The target is an IDEAL domain-containing protein from Bacillales, and the sequence shown may be only one domain of it. The site is largely helical and runs from Glu69 to Glu99, with Glu3 and Tyr5 on neighbouring strands and Glu75 in a loop. It mixes greasy and aromatic side chains (Phe72, Met73, Leu81, Leu85, Tyr89, Tyr92) with many acids (Glu69, Asp82, Asp84, Asp95, Glu99). Every structure and every binding effect described here was computed, and none was measured.

Target sequence: MSELYIAIEQFEHQIDCFCPDSDHVNILHFQKGDLIEVTPDRKYTFLGWYALVVINGQQACYMAIEDIERYFMGECISSQLDIDLKINYLQYKIDQDLEAGDKDSFAENSRKLSETCSLKKELEYYIAKAI

The binder is a 94-residue helical minibinder that met the target through its first and third helices. Helix 1 laid Leu3, Ala4, Lys7, Leu11, Phe15, Met16 and Ala19 along the site, with Arg26 at the far end paired with target Glu99. Helix 3 added Glu73, Ala76 and Ile80 against the Leu81 and Leu85 region, Ser83 and Arg87 as polar partners for Asn88, and Arg87 and Arg91 as charge partners for Asp95.

Starting design: NRLAALKTQSLARLFMVPALEGAVPRAEAVAEDDDGPDAEERRRRRRELREEAEELAERFEGMDPSTPREEVEELARRAIRVSSEMRELVRAQQ

The two are predicted to dock like this:
């Protein structure tokens, strides 16, 4: 079963080339909102385990499991559950900001909530299209 | 994938324990002042949610890297629901 992630920051991924005549397009540029589907397809190589990932439902490449884990732990990509946790946390913080009358914190947390909700909508749209 | 499960567990602790700890005391303070219609039903629901929040907090504290991913995800979803319902109960009185 595939696992779906969304890019929450800009980052670059260098595509590992196993073939010397691959084109010099060897860097992927990810933007916030890019959808990354980690399929169950695995390939073992001399560089380790790779997973077949599908980007925005259009482009596929093999990505090292270590790279996927690094992007996840480095907060470059997020799961839907992590997005839901962040939304819930931000709603709690906004309630606290209102009670305290902290206008600056309220504005910052409201901005973060709006951005995170936009990312959740992109995830939901992708899931609905896949059905 | 094990690292993905550990990050979800870490994020659940980071985001949900403060929310659960803050939401429970606020809901109880609101319940003390609530004398409107259906106040007894709201107090009963708050007690139920408090008990579930305390259970969840203990289970989050008991998690380690060997905890199955499905269990971590289910606990996180339950915590989100409890936090959201507590927030709604507080807003309904206001």
């Amino acid at each position: 079963m595939s696992e779906l992630y969304i890019a929450i920051e800009q980052f670059e991924h260098q595509i590992d080339c196993f073939c010397p005549d691959s084109d010099h397009v060897n860097i992927l540029h990810f933007q916030k909102g890019d959808l990354i589907e980690v399929t169950p397809d695995r390939k073992y190589t001399f560089l380790g385990w790779y997973a077949l990932v599908v980007i925005n439902g259009q482009q596929a490449c093999y990505m090292a499991i270590e790279d996927i884990e690094r992007y996840f732990m480095g907060e470059c990509i997020s799961s839907q559950l992590d997005i839901d946790l962040k939304i819930n946390y931000l709603q709690y913080k906004i309630d606290q900001d209102l009670e305290a009358g902290d206008k600056d914190s309220f504005a910052e947390n409201s901005r973060k909530l709006s951005e995170t909700c936009s990312l959740k909508k992109e995830l939901e749209y992708y899931i609905a299209k896949a059905i | 994938n094990r690292l993905a499960a550990l990050k979800t567990q870490s994020l659940a602790r980071l985001f949900m324990v403060p929310a659960l700890e803050g939401a429970v005391p606020r809901a109880e303070a609101v319940a003390e002042d609530d004398d409107g219609p259906d106040a007894e039903e709201r107090r009963r629901r708050r007690r139920e949610l408090r008990e579930e929040a305390e259970e969840l907090a203990e289970r989050f504290e008991g998690m380690d890297p060997s905890t199955p991913r499905e269990e971590v995800e289910e606990l996180a979803r339950r915590a989100i629901r409890v936090s959201s319902e507590m927030r709604e109960l507080v807003r309904a009185q206001q």

## M16F + E73D

Both mutations fell on contact residues. Met16, on helix 1, packed against target Leu85 and Asn88; Glu73, on helix 3, lay against Leu81. The first mutation brought in a rigid aromatic ring, the second shortened an acid by one carbon.

Predicted affinity was lower, and the parent sequence stayed as it was. The model gave no reliable placement for the new side chains, so the contacts cannot explain the loss or divide it between the two. One possibility is that the stiff ring fitted less easily than flexible methionine.

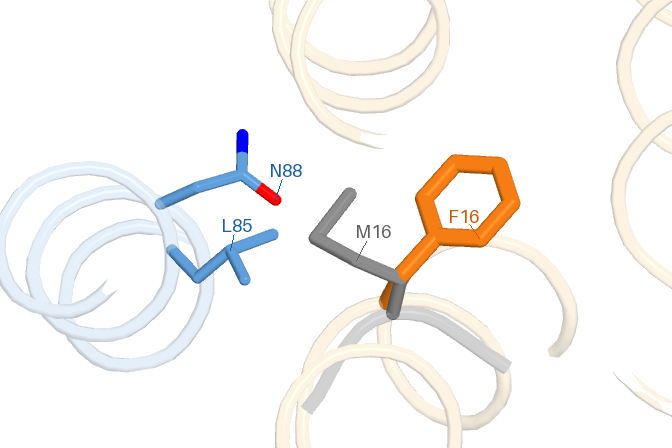
Close-up of M16F, with the old side chain in gray, the new one in orange and target residues Leu85 and Asn88 in blue. Each close-up shows one of several predicted models, with close polar atoms joined by dashes; a bond that most other predictions lack is treated as absent in the text.

## K7L + E73D

Lys7 on helix 1 hydrogen-bonded through its side chain to the backbone of target Phe72 and packed on Phe72 and Met73. K7L kept a greasy side chain but removed the charge. E73D again shortened the acid beside Leu81.

Computed binding went down, and neither mutation was kept. Once more the pose was too uncertain to read contacts from. Leucine cannot make lysine's side-chain hydrogen bond, which may have contributed, but E73D came along with it and the two effects cannot be separated.

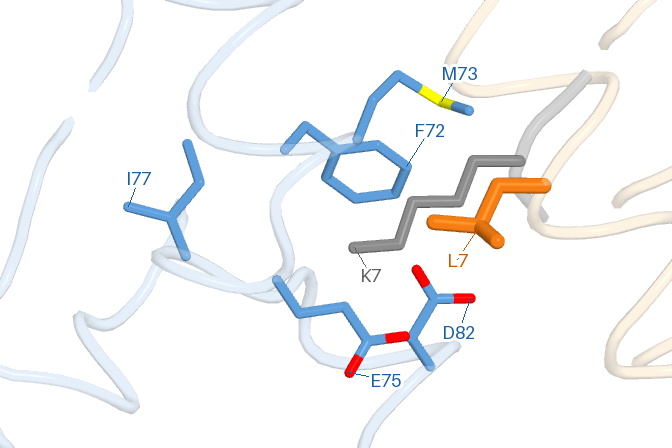
Close-up of K7L, with target residues Phe72, Met73, Glu75, Ile77 and Asp82.

## R69L + R87K

Both mutations were on helix 3. Arg69 formed a salt bridge with target Glu3. Arg87 did more: it hydrogen-bonded to Asn88 and Gln91, packed on Gln91 and paired with Asp95. R69L removed a positive charge, while R87K kept the charge on a different head group.

The design came out with a predicted loss, leaving the parent sequence unchanged. No dependable interface was modelled. Losing a charge opposite Glu3 and arginine's broad hydrogen-bonding group at 87 are both plausible causes, and this design cannot choose between them.

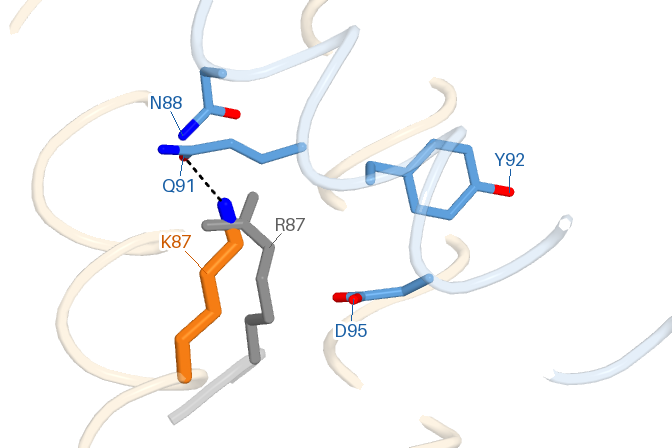
Close-up of R87K, with target residues Asn88, Gln91, Tyr92 and Asp95.

## K7R + L11P + M16I

Three helix 1 residues changed together. Lys7 bonded to the Phe72 backbone and packed on Phe72 and Met73, Leu11 rested on Asp82, and Met16 packed on Leu85 and Asn88. K7R preserved the positive charge, M16I preserved the greasy character, and L11P put proline within a helix.

The modelled interface deteriorated, so all three were dropped. The new contacts could not be placed with any certainty. Proline commonly disrupts helices, which makes L11P a reasonable suspect, though not a proven one.

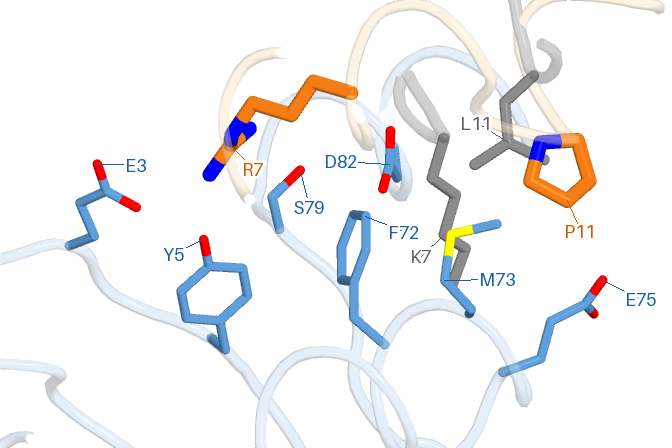
Close-up of K7R and L11P laid onto the earlier design's pose, with target residues including Phe72, Met73, Glu75 and Asp82.

## R69H

Here Arg69 changed alone. Its salt bridge with target Glu3 was the only contact it made, and histidine is shorter and carries much less positive charge at neutral pH.

Predicted affinity was essentially unchanged, and the parent sequence was retained. His69 made no steady contact with the target. Elsewhere, Arg87 gained a hydrogen bond to the backbone of Asn88, while Leu3 no longer packed on Met73. The Glu3 salt bridge therefore seems to have contributed little, perhaps because it sat at the edge of the site.

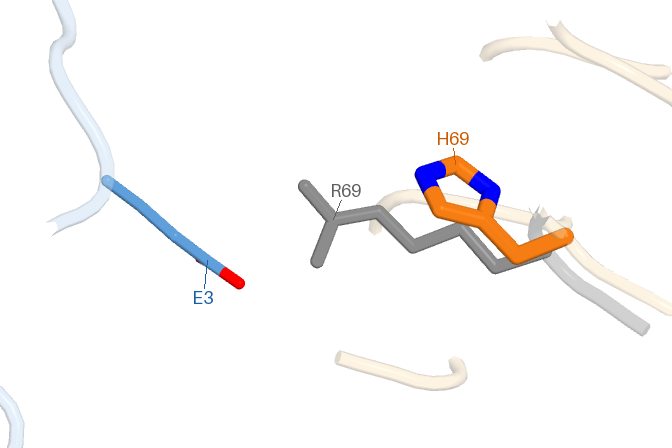
Close-up of R69H, with target residue Glu3.

## R26K

Arg26, near the end of helix 1, formed a salt bridge with target Glu99. Lysine offered the same charge on a slimmer side chain.

Computed binding held level, and the mutation was not carried forward. Lys26 kept the salt bridge with Glu99. Lys7 also picked up a salt bridge with Asp82, while Thr8 lost its packing on Leu81. The likely reading is that positive charge is what matters most opposite Glu99, and either residue supplies it.

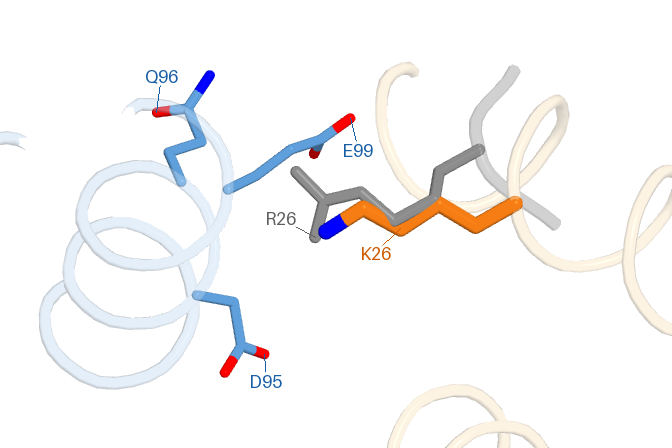
Close-up of R26K, with target residues Asp95, Gln96 and Glu99.

## N1W

Asn1 lay in the loop before helix 1, making only marginal contact with target Glu3 and Glu69. Tryptophan replaced a small polar side chain with a large aromatic one.

The prediction showed no real change, and Asn1 stayed. Trp1 did find new surface, packing on Val38, Ile68 and Phe72. Greasy contact at the chain terminus did not translate into a predicted gain; the contacts do not say why, though burying a ring there may carry offsetting costs.

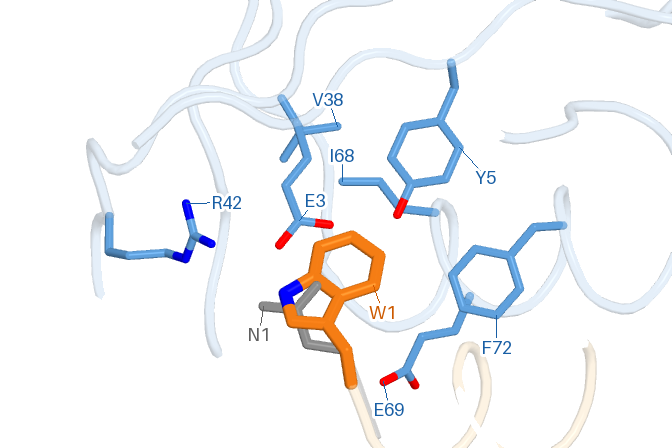
Close-up of N1W, with target residues including Val38, Ile68, Glu69 and Phe72.

## L14K + F15L + E51A

Of these three, only Phe15 was a contact residue, packing on target Leu85 and Tyr89 from helix 1. Leu14 beside it and Glu51 on helix 2 had no steady contact with the target.

Predicted affinity was higher, and all three mutations entered the parent sequence. Leu15 still packed on Leu85 and Tyr89, Lys14 came just within reach of Tyr89, and Ala51 remained clear of the target. Thr8 lost its packing on Leu81. A smaller greasy side chain evidently sufficed at 15, but the gain belongs to the set and cannot be assigned to one member.

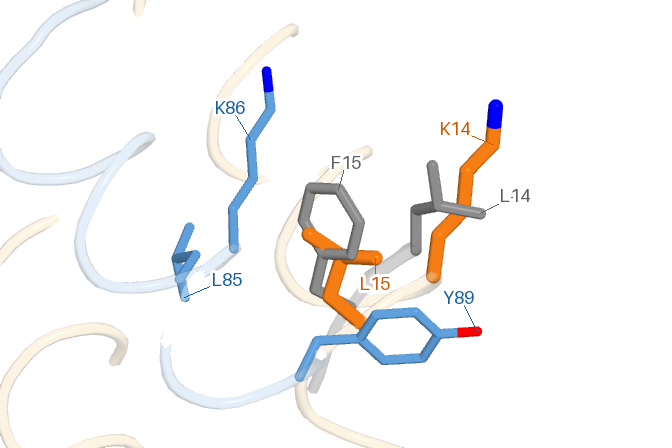
Close-up of F15L and L14K, with target residues Leu85, Lys86 and Tyr89.

## L11N + S84Q

Leu11 packed against target Asp82, a greasy residue facing an acid. Ser84, on helix 3, only grazed Asn88. Both mutations introduced side-chain amides.

The modelled interface improved, and both changes were carried forward. Asn11 hydrogen-bonded to Asp82, whereas Gln84 still only skimmed Asn88. Arg77 gained a salt bridge with Asp84, and Thr8 gave up its hydrogen bond to Asp82. A polar partner for Asp82 is a sensible reason for the gain, although S84Q may have shared in it.

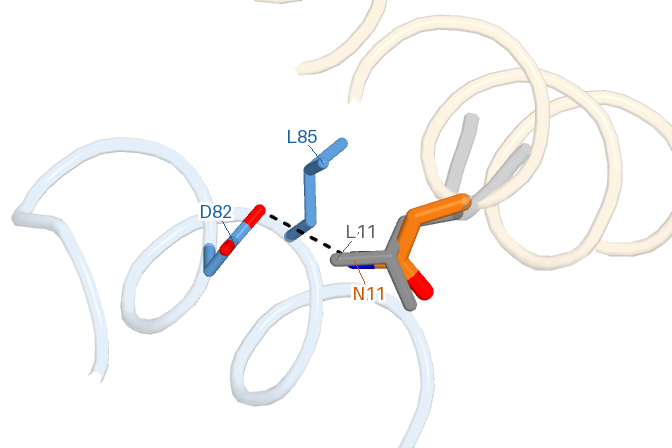
Close-up of L11N, with target residues Asp82 and Leu85.

## R77W + R87E

In the updated parent sequence, Arg77 packed on target Leu81 and formed a salt bridge with Asp84. Arg87 hydrogen-bonded to Asn88 and Gln91 and packed on Gln91. One mutation exchanged charge for an aromatic ring, and the other reversed the charge.

Computed binding dropped sharply, and the parent sequence stood. Trp77 still packed on Leu81 and Asp84, but without the salt bridge. Glu87 placed a negative charge close to Asp95, a likely source of repulsion. Met16 gained packing on Asn88, and Arg26 lost its salt bridge with Glu99. The two mutations' shares of this large loss remain unknown.

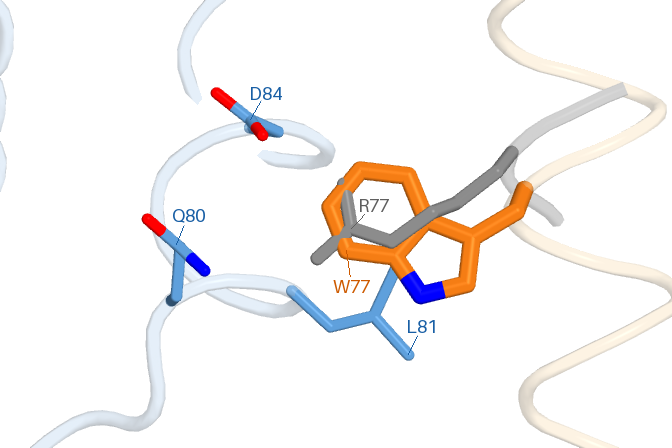
Close-up of R77W, with target residues Gln80, Leu81 and Asp84.

## E73W

Glu73 rested against target Leu81 from helix 3. Tryptophan at this position offered a far larger greasy surface to a greasy neighbour.

Even so, the result was a predicted loss, and Glu73 was kept. Trp73 still packed on Leu81, so the listed contact survived without preserving affinity. The simplest inference is that the indole was too bulky for this spot.

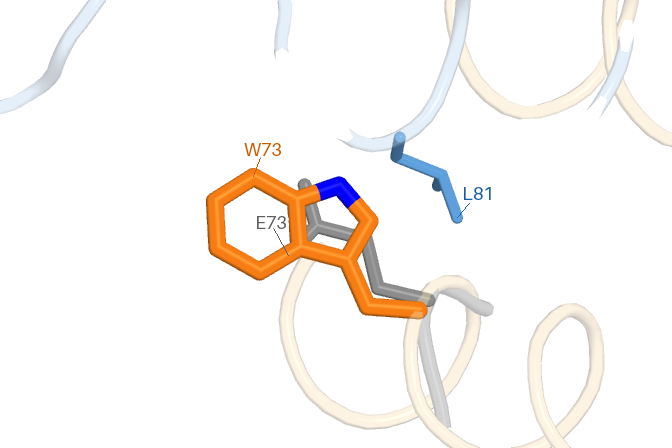
Close-up of E73W, with target residue Leu81.

## L3M

Leu3, near the start of helix 1, packed on target Met73. Methionine is similarly greasy but more flexible.

There was no meaningful shift in predicted affinity, and leucine remained. Met3 packed on Met73 just as Leu3 had. The two side chains probably serve equally well because they are alike in size and polarity.

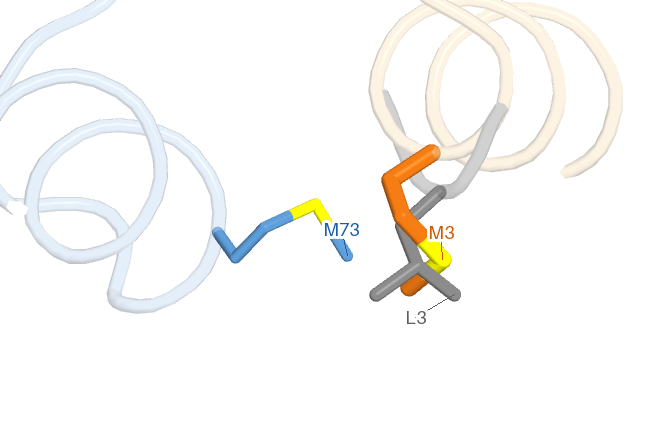
Close-up of L3M, with target residue Met73.

## I80S + R87T

Ile80 sat in the middle of helix 3's contact face, packing on target Asp84, Leu85 and Asn88. Arg87 held its hydrogen bonds to Asn88 and Gln91. Both were replaced by small, uncharged polar residues.

The modelled interface deteriorated badly, and neither mutation was adopted. The new side chains had no trustworthy placement. Serine offers far less greasy surface than isoleucine, and threonine lacks arginine's reach and charge; either deficit could matter, and they were not tested apart.

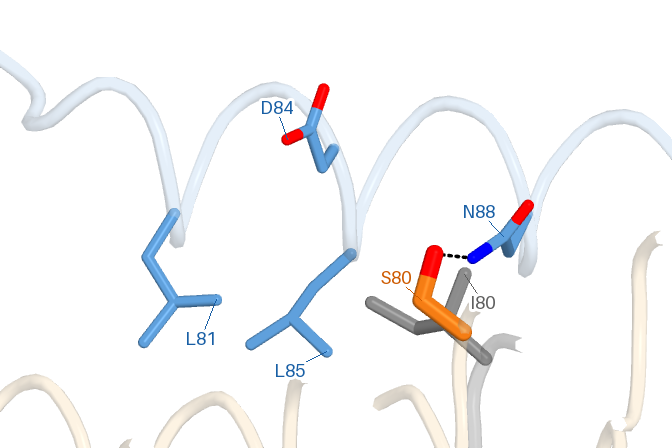
Close-up of I80S, with target residues Leu81, Asp84, Leu85 and Asn88.

## E73D

This design took the shorter acid at position 73 by itself. Glu73 packed on target Leu81, and aspartate kept its charge with one carbon less.

Predicted affinity fell, so glutamate stayed. Asp73 still touched Leu81, but Arg77 lost both its packing on Leu81 and its salt bridge with Asp84. Leu3 gained packing on Glu69, and Met16 on Asn88, without making up the difference. Glutamate's extra length probably suits this position better.

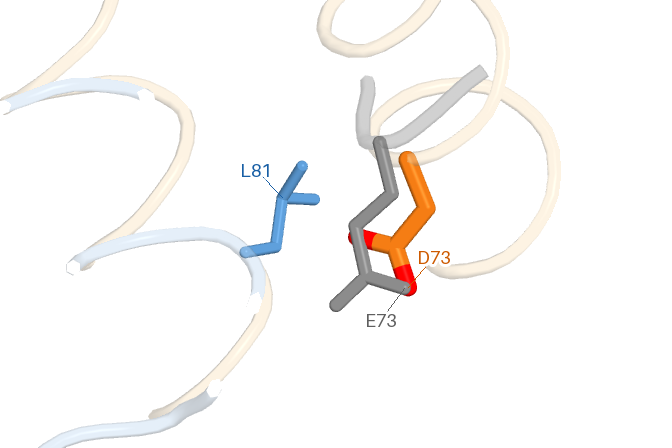
Close-up of E73D, with target residue Leu81.

## A27M

Ala27, toward the end of helix 1, had no steady contact with the target. Methionine added a long, flexible, greasy side chain.

Computed binding went up, and A27M joined the parent sequence. Met27 did not touch the target either, so the interface contacts do not explain the gain. An effect within the binder itself is possible, but that is only a guess.

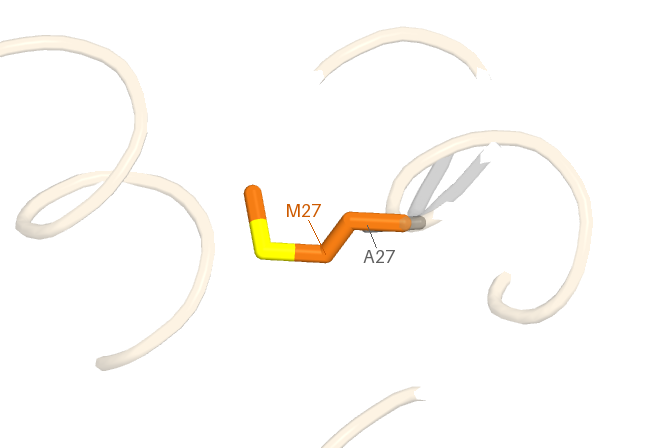
Close-up of A27M, with no target residue close enough to be drawn.

## V24I

Val24, also on helix 1, made no steady contact with the target. Isoleucine added a single carbon.

The prediction barely moved, and valine was retained. Ile24 stayed away from the target as well. So small a change in size, away from the interface, gave little reason to expect more.

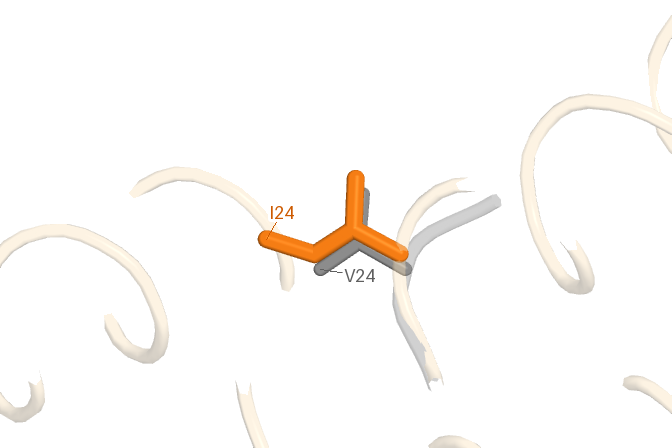
Close-up of V24I, with no target residue close enough to be drawn.

## A92E

Ala92, near the end of helix 3, had no steady contact with the target. Glutamate introduced a negative charge.

Predicted affinity was about equal, and alanine stayed. Glu92 made no steady contact. Nearby, Gln84 gained hydrogen bonds to Asn88 and Gln91 while Arg87 lost its own to Asn88, an exchange that may have roughly cancelled out.

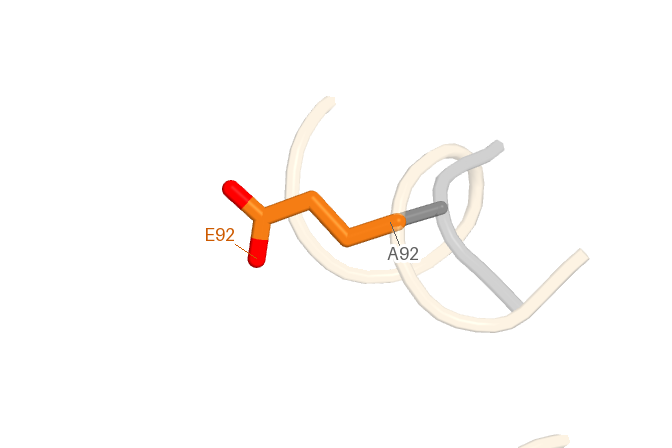
Close-up of A92E, with no target residue close enough to be drawn.

## The final design

The overall best was the parent sequence carrying L14K, F15L, E51A, L11N, S84Q and A27M. Its predicted affinity was far higher than that of the starting design.

Final design: NRLAALKTQSNARKLMVPALEGAVPRMEAVAEDDDGPDAEERRRRRRELRAEAEELAERFEGMDPSTPREEVEELARRAIRVSQEMRELVRAQQ

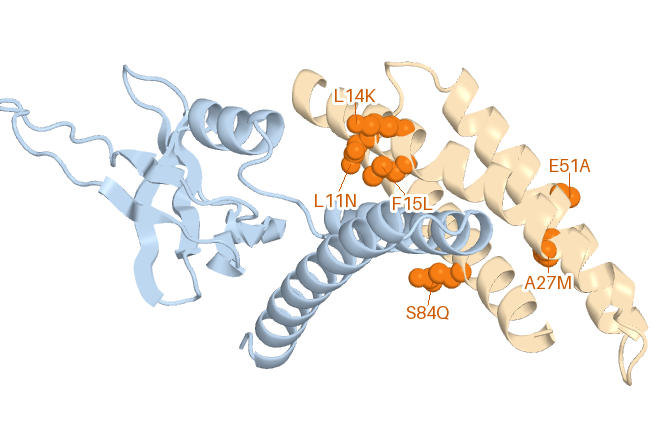
The whole final complex, with the target in pale blue, the binder in pale orange and the side chains that differ from the start as orange spheres.

## What this target wants from a binder

The predictions favor a two-helix face that is greasy at its centre and positively charged toward the target's acids. On helix 1, Ala4 and Lys7 cover Phe72, Leu15 sits on Leu85 and Tyr89, and Ala19 meets Tyr92. Position 3 accepts leucine or methionine. Replacements at Lys7 and Met16 accompanied losses, but always alongside other mutations, so keeping both is prudent rather than proven. Position 11 appears to prefer a polar side chain that can hydrogen-bond to Asp82; proline there is best avoided.

On helix 3, Glu73 has the clearest case: both the shorter aspartate and the bulky tryptophan lowered predicted affinity on their own. Ile80 probably needs to stay greasy, and Arg77 to keep its charge opposite Asp84, though neither was tested alone. Arg87 bonds to Asn88 and Gln91 and pairs with Asp95. Lysine, glutamate and threonine there all came with losses, always in company, so arginine is the safest choice and a negative charge the one to avoid most.

Positive charge at 26 suits Asp95 and Glu99, as arginine or lysine. The salt bridge from 69 to Glu3 looks dispensable, and extra aromatic contact from position 1 brought no predicted benefit. Finally, A27M is a reminder that a residue that does not touch the target can still change the prediction.